# Exploring an antibody interface with a pRiA4b Orf3-like protein

The starting design is an antibody Fv modelled against the plasmid pRiA4b Orf3-like domain-containing protein of Rhodopila globiformis.

Target sequence: MARAAVQKQTVDPHVLSLKVTLRHIRPPIWRRIVVPRDMTLADLHRAIQVVMGWEDAHLHAFTVGGRQYSDPQMGLEDAANEARVTLDSLARSGMTRFTYTYDFGDDWEHDILIEKRPPATTANAYPICVAGKRNCPPEDCGGIWGYEELLAALADRDNPEHAERLEWLGEAFDPEDFSVASADVVLGAAFGRPTPPATG

Starting design: VH: EVQLVESGGGVVQPGRSLRLSCAASEFTFSDYTMHWVRQAPGKGLEWVALILHNSGLAYYADSVKGRFTISRDNSKNTLYLQMNSLRAEDTAVYYCAREIGGSGDPGRGVDVWGQGTTVTVSS VL: EIVMTQSPAFMSATPGDKVNISCKASQDLYFVLNWYQQKPGEAAIFIIQEASKLVPGISPRFSGSGYGTDFTLTINNIESEDAAYYFCLQDEGDFLTFGGGTKVEIK

Modelled complex:
Amino acid sequence: MARAAVQKQTVDPHVLSLKVTLRHIRPPIWRRIVVPRDMTLADLHRAIQVVMGWEDAHLHAFTVGGRQYSDPQMGLEDAANEARVTLDSLARSGMTRFTYTYDFGDDWEHDILIEKRPPATTANAYPICVAGKRNCPPEDCGGIWGYEELLAALADRDNPEHAERLEWLGEAFDPEDFSVASADVVLGAAFGRPTPPATG
Amino acid sequence: EVQLVESGGGVVQPGRSLRLSCAASEFTFSDYTMHWVRQAPGKGLEWVALILHNSGLAYYADSVKGRFTISRDNSKNTLYLQMNSLRAEDTAVYYCAREIGGSGDPGRGVDVWGQGTTVTVSS
Amino acid sequence: EIVMTQSPAFMSATPGDKVNISCKASQDLYFVLNWYQQKPGEAAIFIIQEASKLVPGISPRFSGSGYGTDFTLTINNIESEDAAYYFCLQDEGDFLTFGGGTKVEIK
């Protein structure tokens, strides 16, 4: 059933824009997402996993003002419950940034920036991914060190590990590849956003 | 107090080499990405190079790529810049700078600077 | 590359004045712009973080404002010890870029 309506770009007062940057890598690997202000840190963890392309297979924690938050089922000593903290409460307290660490072995640290001005969009359901750059390191590649070794091996056919690393990946990997549209589709599915009807 | 102190500057002829050092103190040096930044006489600051905290992975401005090498020795808390094939346009005050975030603080940019060391490339 | 344009290049002020220094960016920085003060022969010091956050220990006479591409450092009730070179730095892009700097003299 088609109900034609002209969608005008607007700034939704009930959302926040977040820039999530993977630390210690240059040029930076980052994503910009627009999320409901009432989103919890637990929901933000899910959103980050999706837009980074990770499998949520490791421990994680947020550090906000020196205090840690995580999933209480993970058993992290002294971590508060991430499901009880909303982004709205952080933004209203004047917080502009905090960190997210995924996989304490590989130590993927992220800088999360609460941007003051969300972009105008036509979206009527959130979260959404609106920008990003560069592919994210594969799961279990050995952190920043392992990732650099992986990239060096992939770039040089004469590297002794070249064939082994390609086999380990199981598919082609382009460190510069990132599609906002693809990330947003997966994010929408993960959060139950309506999918537009297919055309053809 | 957190400090960065550069040394090794001097006057050299074009085509020669110099090695700059930056001694770090009062912080865990191995946790921080470090930068070299320079300022030519009468000009603004120009980023030169960076080296990631404990990886040895380095990045360079196009103007110095292939001629300069940034390195670090975490056991000596020292950052280095090896400058080869020096040109007149490399004349500048060279600063080392510490990137924010090495101790878990979020943010981008640098928070600590050295006082600088002067390199003059003159025939 | 993100180009930073800083103005003025030079200014002279009288003690008690209010001074404004401008940095303008070629691309949206959001609020990821820092300010620094460097006195002759000394290391630069970090004074304003992320456009507007005063660094701990820095005089509250310093303040910063701006978002996006247009940023201002303000020095209220300027004092003789504020004579220095001031510059901005952005790290929103791939690598650091800097404003051209402002030399402030106090009469």

HC and LC mark the binder's heavy and light chains, and numbering is sequential along each chain. Nothing here is measured in a lab: every structure and outcome is a computational prediction.

At the start, target R26 forms salt bridges with HC E99 and LC D91 and rests against HC L50 and Y59, with the positive HC R108 nearby. HC N54 and L57 meet helical target residues W145 and E148, respectively. LC Y30 and F31 lie against the target's strands, while LC E50, E92 and D94 pair with its basic side chains.

Each step makes one or more swaps in the baseline, the best design so far.

## 1. HC L52N/D105Q

Problem: What happens with two amide side chains, HC L52N in CDR-H2 and HC D105Q in CDR-H3?

Solution: Predicted binding is far weaker, and the baseline stays. HC L52 has no consistent target contact, while HC D105 hydrogen-bonds to target R23 through its backbone. The variant cannot be placed reliably on the target, and neither swap can be blamed alone.

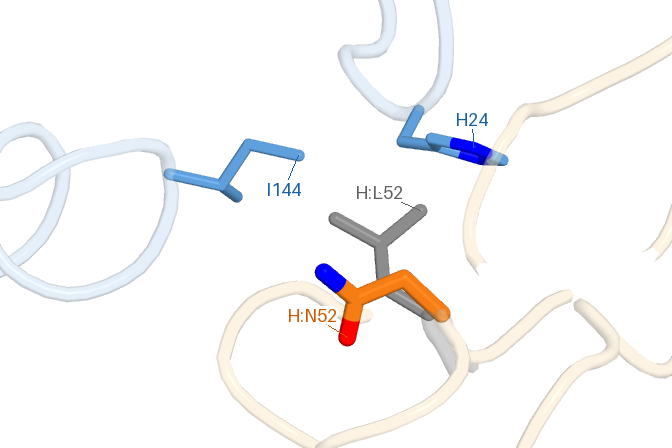
HC L52N is overlaid on the earlier pose, with the old side chain gray, the new one orange, and target H24 and I144 blue. Here and below, any dashes link polar atoms that lie close in one sampled model; a bond that most other predictions lack is treated as absent in the text.

## 2. HC L57V

Problem: How does the shorter side chain of HC L57V fare in CDR-H2?

Solution: The modelled interface improves, and the swap joins the baseline. Leucine and valine both touch target E148, so the contacts do not explain the gain. The more compact valine may fit more easily beside the helix.

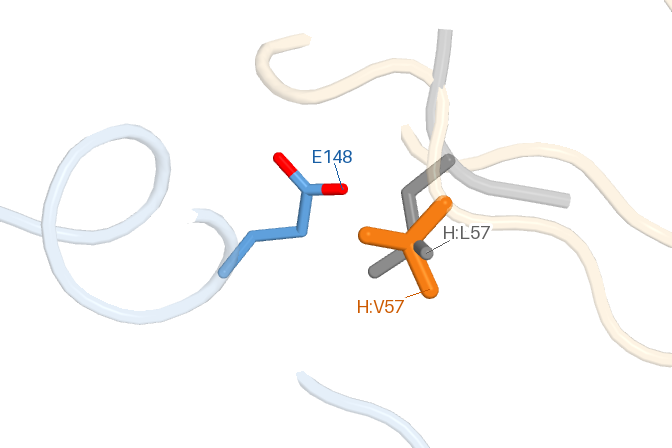
HC L57V is shown beside target E148.

## 3. HC R108Y

Problem: What follows when HC R108Y trades a positive charge in CDR-H3 for an aromatic ring?

Solution: The predicted loss is large, and the swap is dropped. HC R108 sits near target R26, where like charges should repel, yet the tyrosine variant finds no dependable binding position. Arginine may have a role that its target contacts do not reveal.

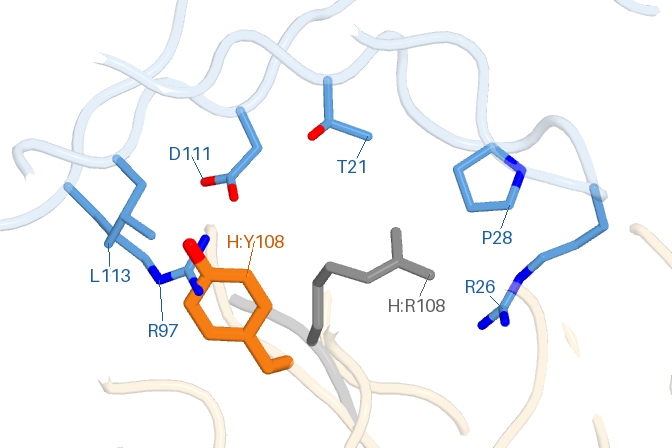
HC R108Y is overlaid on the earlier pose near target R26, P28, R97 and D111.

## 4. HC R108K and LC F95L

Problem: What do two conservative swaps do, HC R108K in CDR-H3 and LC F95L in CDR-L3?

Solution: Together they are predicted to impair binding severely, and neither is kept. Lysine preserves the charge near target R26, and LC F95 only grazes target R26 and P27, yet the complex becomes uncertain. The shape of either original side chain could matter.

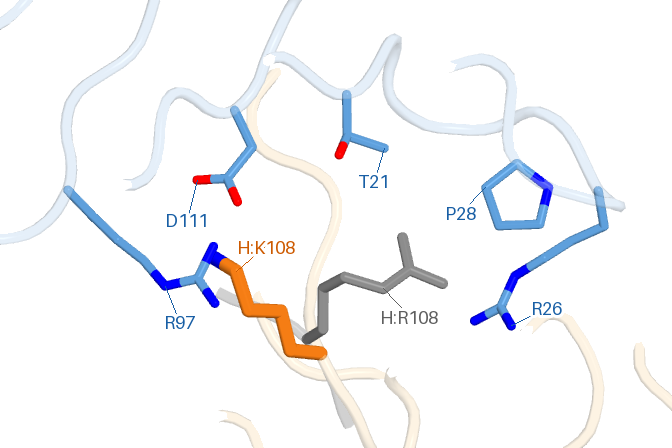
HC R108K is overlaid on the earlier pose near target R26, R97 and D111.

## 5. LC D94S

Problem: How does CDR-L3 respond to the small, neutral serine of LC D94S?

Solution: Predicted affinity decreases sharply, so aspartate stays. LC D94 lies against target P27 and hydrogen-bonds through its backbone to target R26. Serine has the same backbone atoms but gives no trustworthy pose, which suggests that the acidic side chain helps seat this loop.

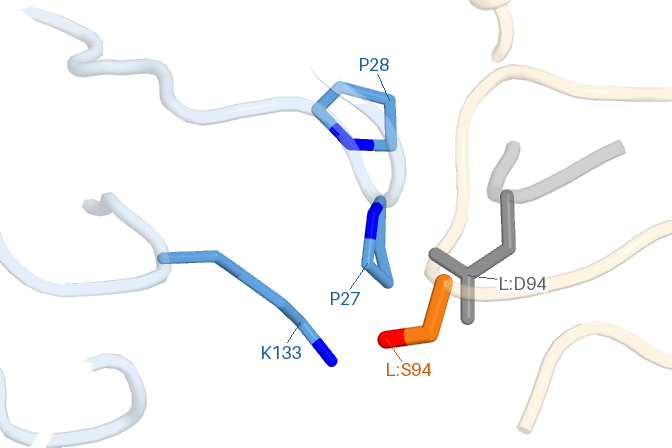
LC D94S is shown with target P27, P28 and K133.

## 6. LC Y30F

Problem: What is the effect of LC Y30F, which removes a hydroxyl from CDR-L1?

Solution: The modelled interface deteriorates greatly, and the baseline is unchanged. Both rings contact target R32 and E115. Elsewhere, LC F31 gains contact with target E115, and LC D94 loses its backbone hydrogen bond to target R26. A polar group at LC position 30 may help align the light chain.

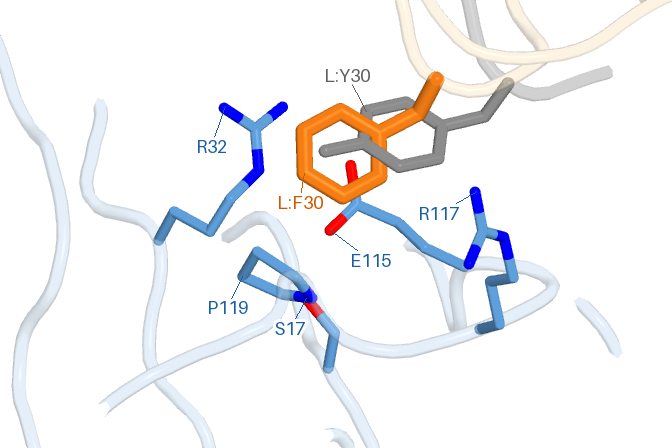
LC Y30F is shown with target R32, E115 and R117.

## 7. HC Y59I

Problem: What happens when HC Y59I replaces a CDR-H2 ring with a branched side chain?

Solution: Predicted binding is much weaker, and tyrosine is retained. HC Y59 leans on target R26 and P27, whereas the isoleucine variant has no well-defined placement. A flat ring can lie along arginine and proline in a way that isoleucine probably cannot.

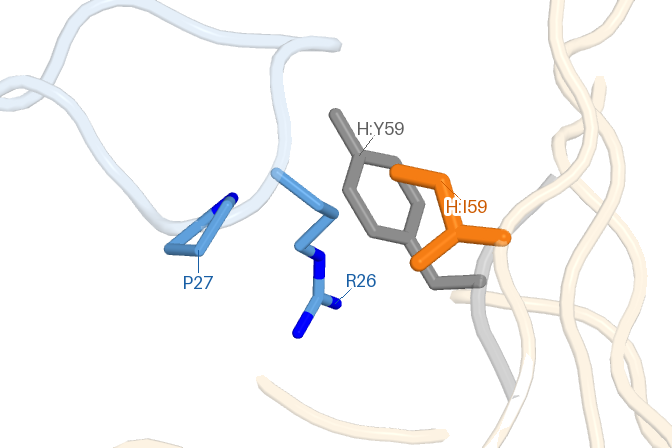
HC Y59I is overlaid on the earlier pose beside target R26 and P27.

## 8. HC Y59L/G107H

Problem: How does HC Y59L in CDR-H2 fare alongside HC G107H in CDR-H3?

Solution: The pair brings a large predicted loss and is discarded. Leucine removes the ring beside target R26 and P27, while histidine adds bulk where glycine just brushes target R97 and D111. No reliable complex emerges. Losing the ring would fit step 7, but crowding in CDR-H3 could also contribute.

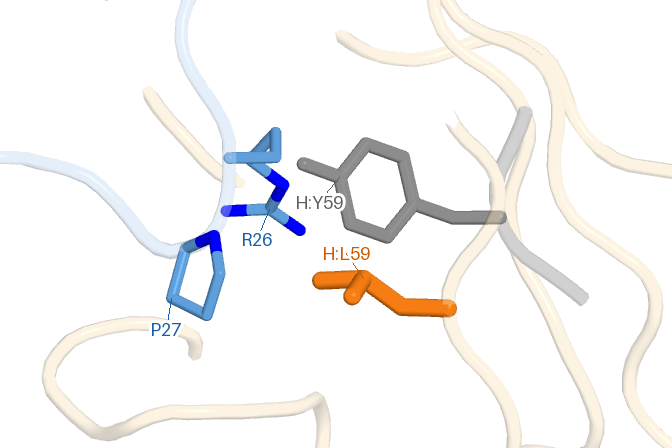
HC Y59L is shown beside target R26 and P27.

## 9. LC Y30D

Problem: What does LC Y30D do by putting a short acid in CDR-L1?

Solution: Predicted affinity increases, and this becomes the baseline. Tyrosine touches target R32 and E115. Aspartate gives up the first contact, keeps the second despite the like charge, and adds a hydrogen bond to the backbone of target K116. Taken with step 6, this suggests that polarity matters more here than a ring.

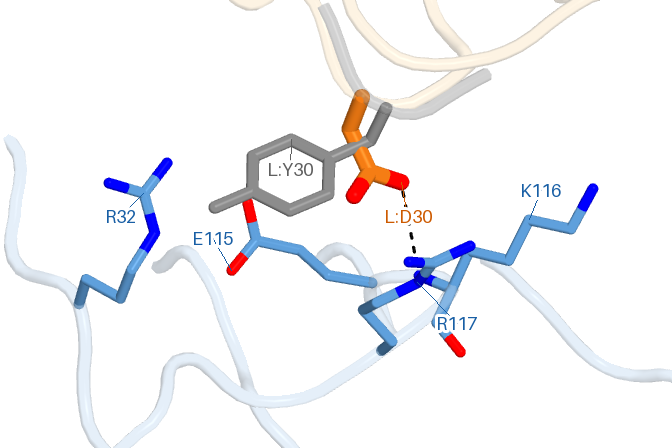
LC Y30D is shown with target R32, E115, K116 and R117.

## 10. HC R108Y

Problem: How does HC R108Y behave on the updated baseline?

Solution: It is again predicted to impair binding heavily, and arginine stays. Tyrosine removes the like charge near target R26 and touches target R97, but the salt bridge from HC E99 to target R26 disappears. HC R108 may hold CDR-H3 in a shape that supports this bridge.

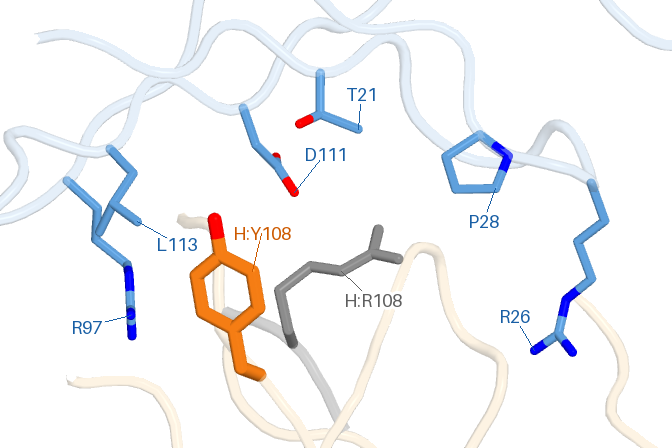
HC R108Y is shown with target R26, R97, D111 and L113.

## 11. HC Y59F

Problem: What happens when HC Y59F keeps the CDR-H2 ring without its hydroxyl?

Solution: Predicted binding is weaker, so the swap is set aside. In this baseline, HC Y59 contacts target I25 and R26 and hydrogen-bonds to target E148 and the R26 backbone. Phenylalanine keeps only the packing against R26, although LC E92 gains a salt bridge to target R97 and LC D94 reaches target P28. The loss is milder than with isoleucine on an earlier baseline, suggesting that ring and hydroxyl both contribute.

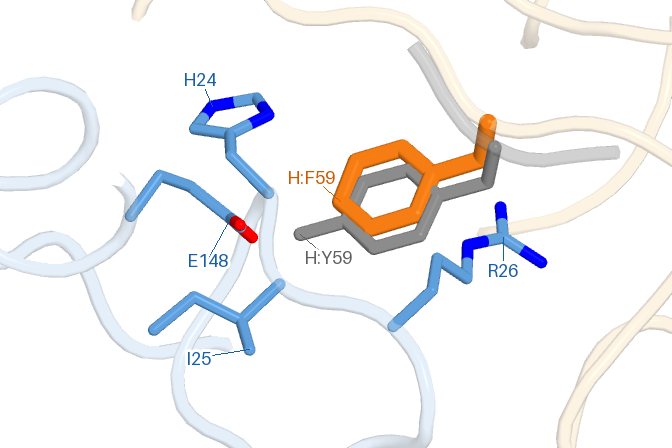
HC Y59F is shown with target H24, I25, R26 and E148.

## 12. LC D94N

Problem: What comes of LC D94N, which neutralizes a CDR-L3 side chain while keeping its size?

Solution: The modelled interface deteriorates sharply, and the baseline stands. The binder shifts, and asparagine meets target H24 where aspartate met P27. Target R26 loses both its contact with HC L50 and its salt bridge with HC E99, while HC V57 leaves target E148. Serine and asparagine both remove a negative charge, so that charge probably helps orient the binder.

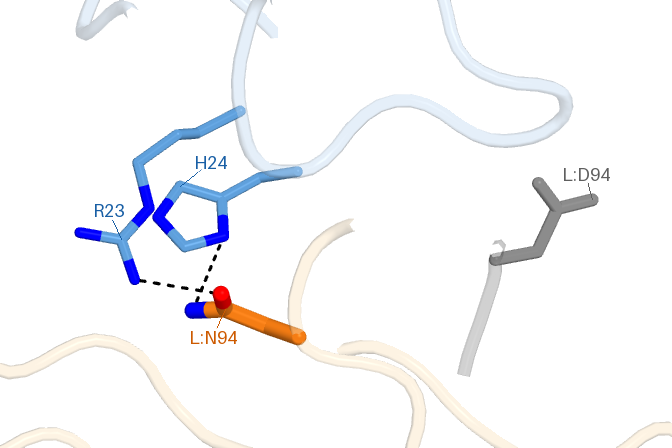
LC D94N is shown near target R23 and H24, with the old binder overlaid on the new pose.

## 13. HC H53R/G102I

Problem: What results from two larger side chains, HC H53R in CDR-H2 and HC G102I in CDR-H3?

Solution: The pair is predicted to improve binding, and both enter the baseline. HC H53 simply touches target H24. Arginine hydrogen-bonds to that residue's backbone, lies against target W145 and E148, and engages E148 through a salt bridge and a hydrogen bond from its own backbone. HC G102 has no lasting contact, whereas isoleucine reaches target H24, I144 and W145.

The pose also moves. HC L52 passes from target H24 to R26 and E148, HC V57 passes from target E148 to L151, and HC Y59 no longer rests on target R26. Charge pairing and hydrophobic burial plausibly both help, but neither swap is tested alone.

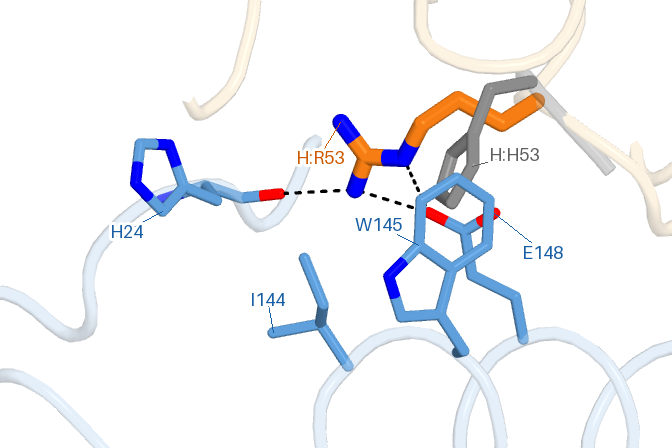
HC H53R is shown with target H24, I144, W145 and E148, with the old binder overlaid on the new pose.

## 14. HC H35S and LC E92L

Problem: How does the design respond to HC H35S in CDR-H1 with LC E92L in CDR-L3?

Solution: Predicted affinity decreases steeply, and neither swap is carried forward. HC H35 makes only glancing contact with target R26, while LC E92 forms a salt bridge with target K19. The variant's placement is uncertain. Leucine cannot make that bridge, but the smaller serine may also disturb the binder's own packing.

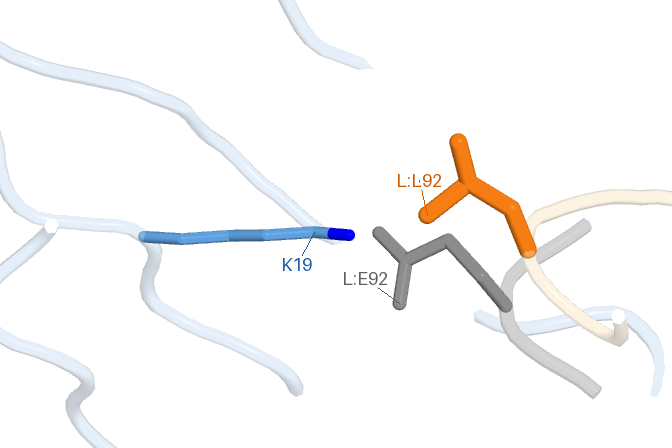
LC E92L is shown beside target K19.

## 15. HC I102L

Problem: What does HC I102L do by moving a side-chain branch in CDR-H3?

Solution: Predicted binding is about the same, and the baseline keeps isoleucine. Leucine still touches target H24 but no longer reaches I144 or W145. Those extra contacts therefore seem dispensable at this position.

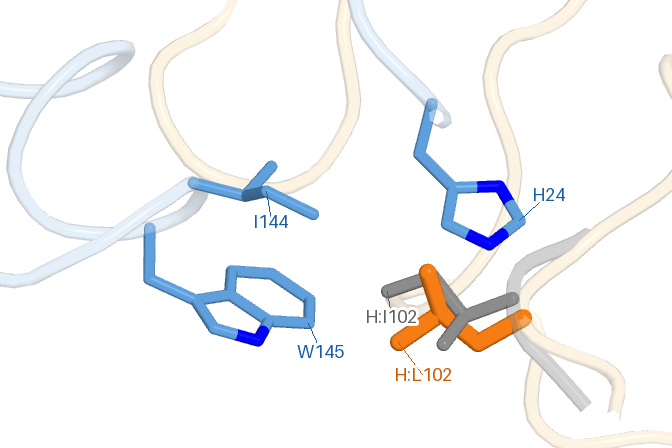
HC I102L is shown with target H24, I144 and W145.

## The resulting design

The best design comes from step 13 and carries HC H53R/L57V/G102I and LC Y30D. Its interface is confidently modelled, and its predicted binding is far stronger than at the start.

Final design: VH: EVQLVESGGGVVQPGRSLRLSCAASEFTFSDYTMHWVRQAPGKGLEWVALILRNSGVAYYADSVKGRFTISRDNSKNTLYLQMNSLRAEDTAVYYCAREIGISGDPGRGVDVWGQGTTVTVSS VL: EIVMTQSPAFMSATPGDKVNISCKASQDLDFVLNWYQQKPGEAAIFIIQEASKLVPGISPRFSGSGYGTDFTLTINNIESEDAAYYFCLQDEGDFLTFGGGTKVEIK

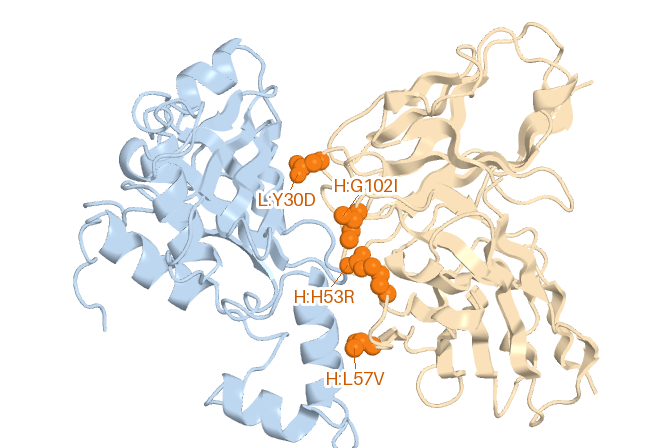
The whole final complex is shown with the target pale blue, the binder pale orange, and side chains that differ from the start as orange spheres.

## What does this target want from a binder?

The predictions favor acidic partners for the target's basic residues. In the final model, HC E99 and LC D91 hold target R26, flanked by HC L50 and L52. LC D94 pairs with target K133 and R134, LC E92 with target K19, and LC E50 with target R97. Of these acids, only LC D94 is tested alone.

Around target H24 and the helical patch from I144 to A152, the predictions favor a compact valine at HC 57, and arginine at HC 53 together with isoleucine or leucine at HC 102. They prefer tyrosine at HC 59, beside target P27, and a short, polar aspartate at LC 30.

The changes they disfavor are neutralizing LC D94, replacing HC Y59, putting phenylalanine at LC 30 and putting tyrosine at HC 108. Nearby like charges are not reason enough for a swap, since both HC R108 and LC D30 have such a neighbor on the target in the best predicted design.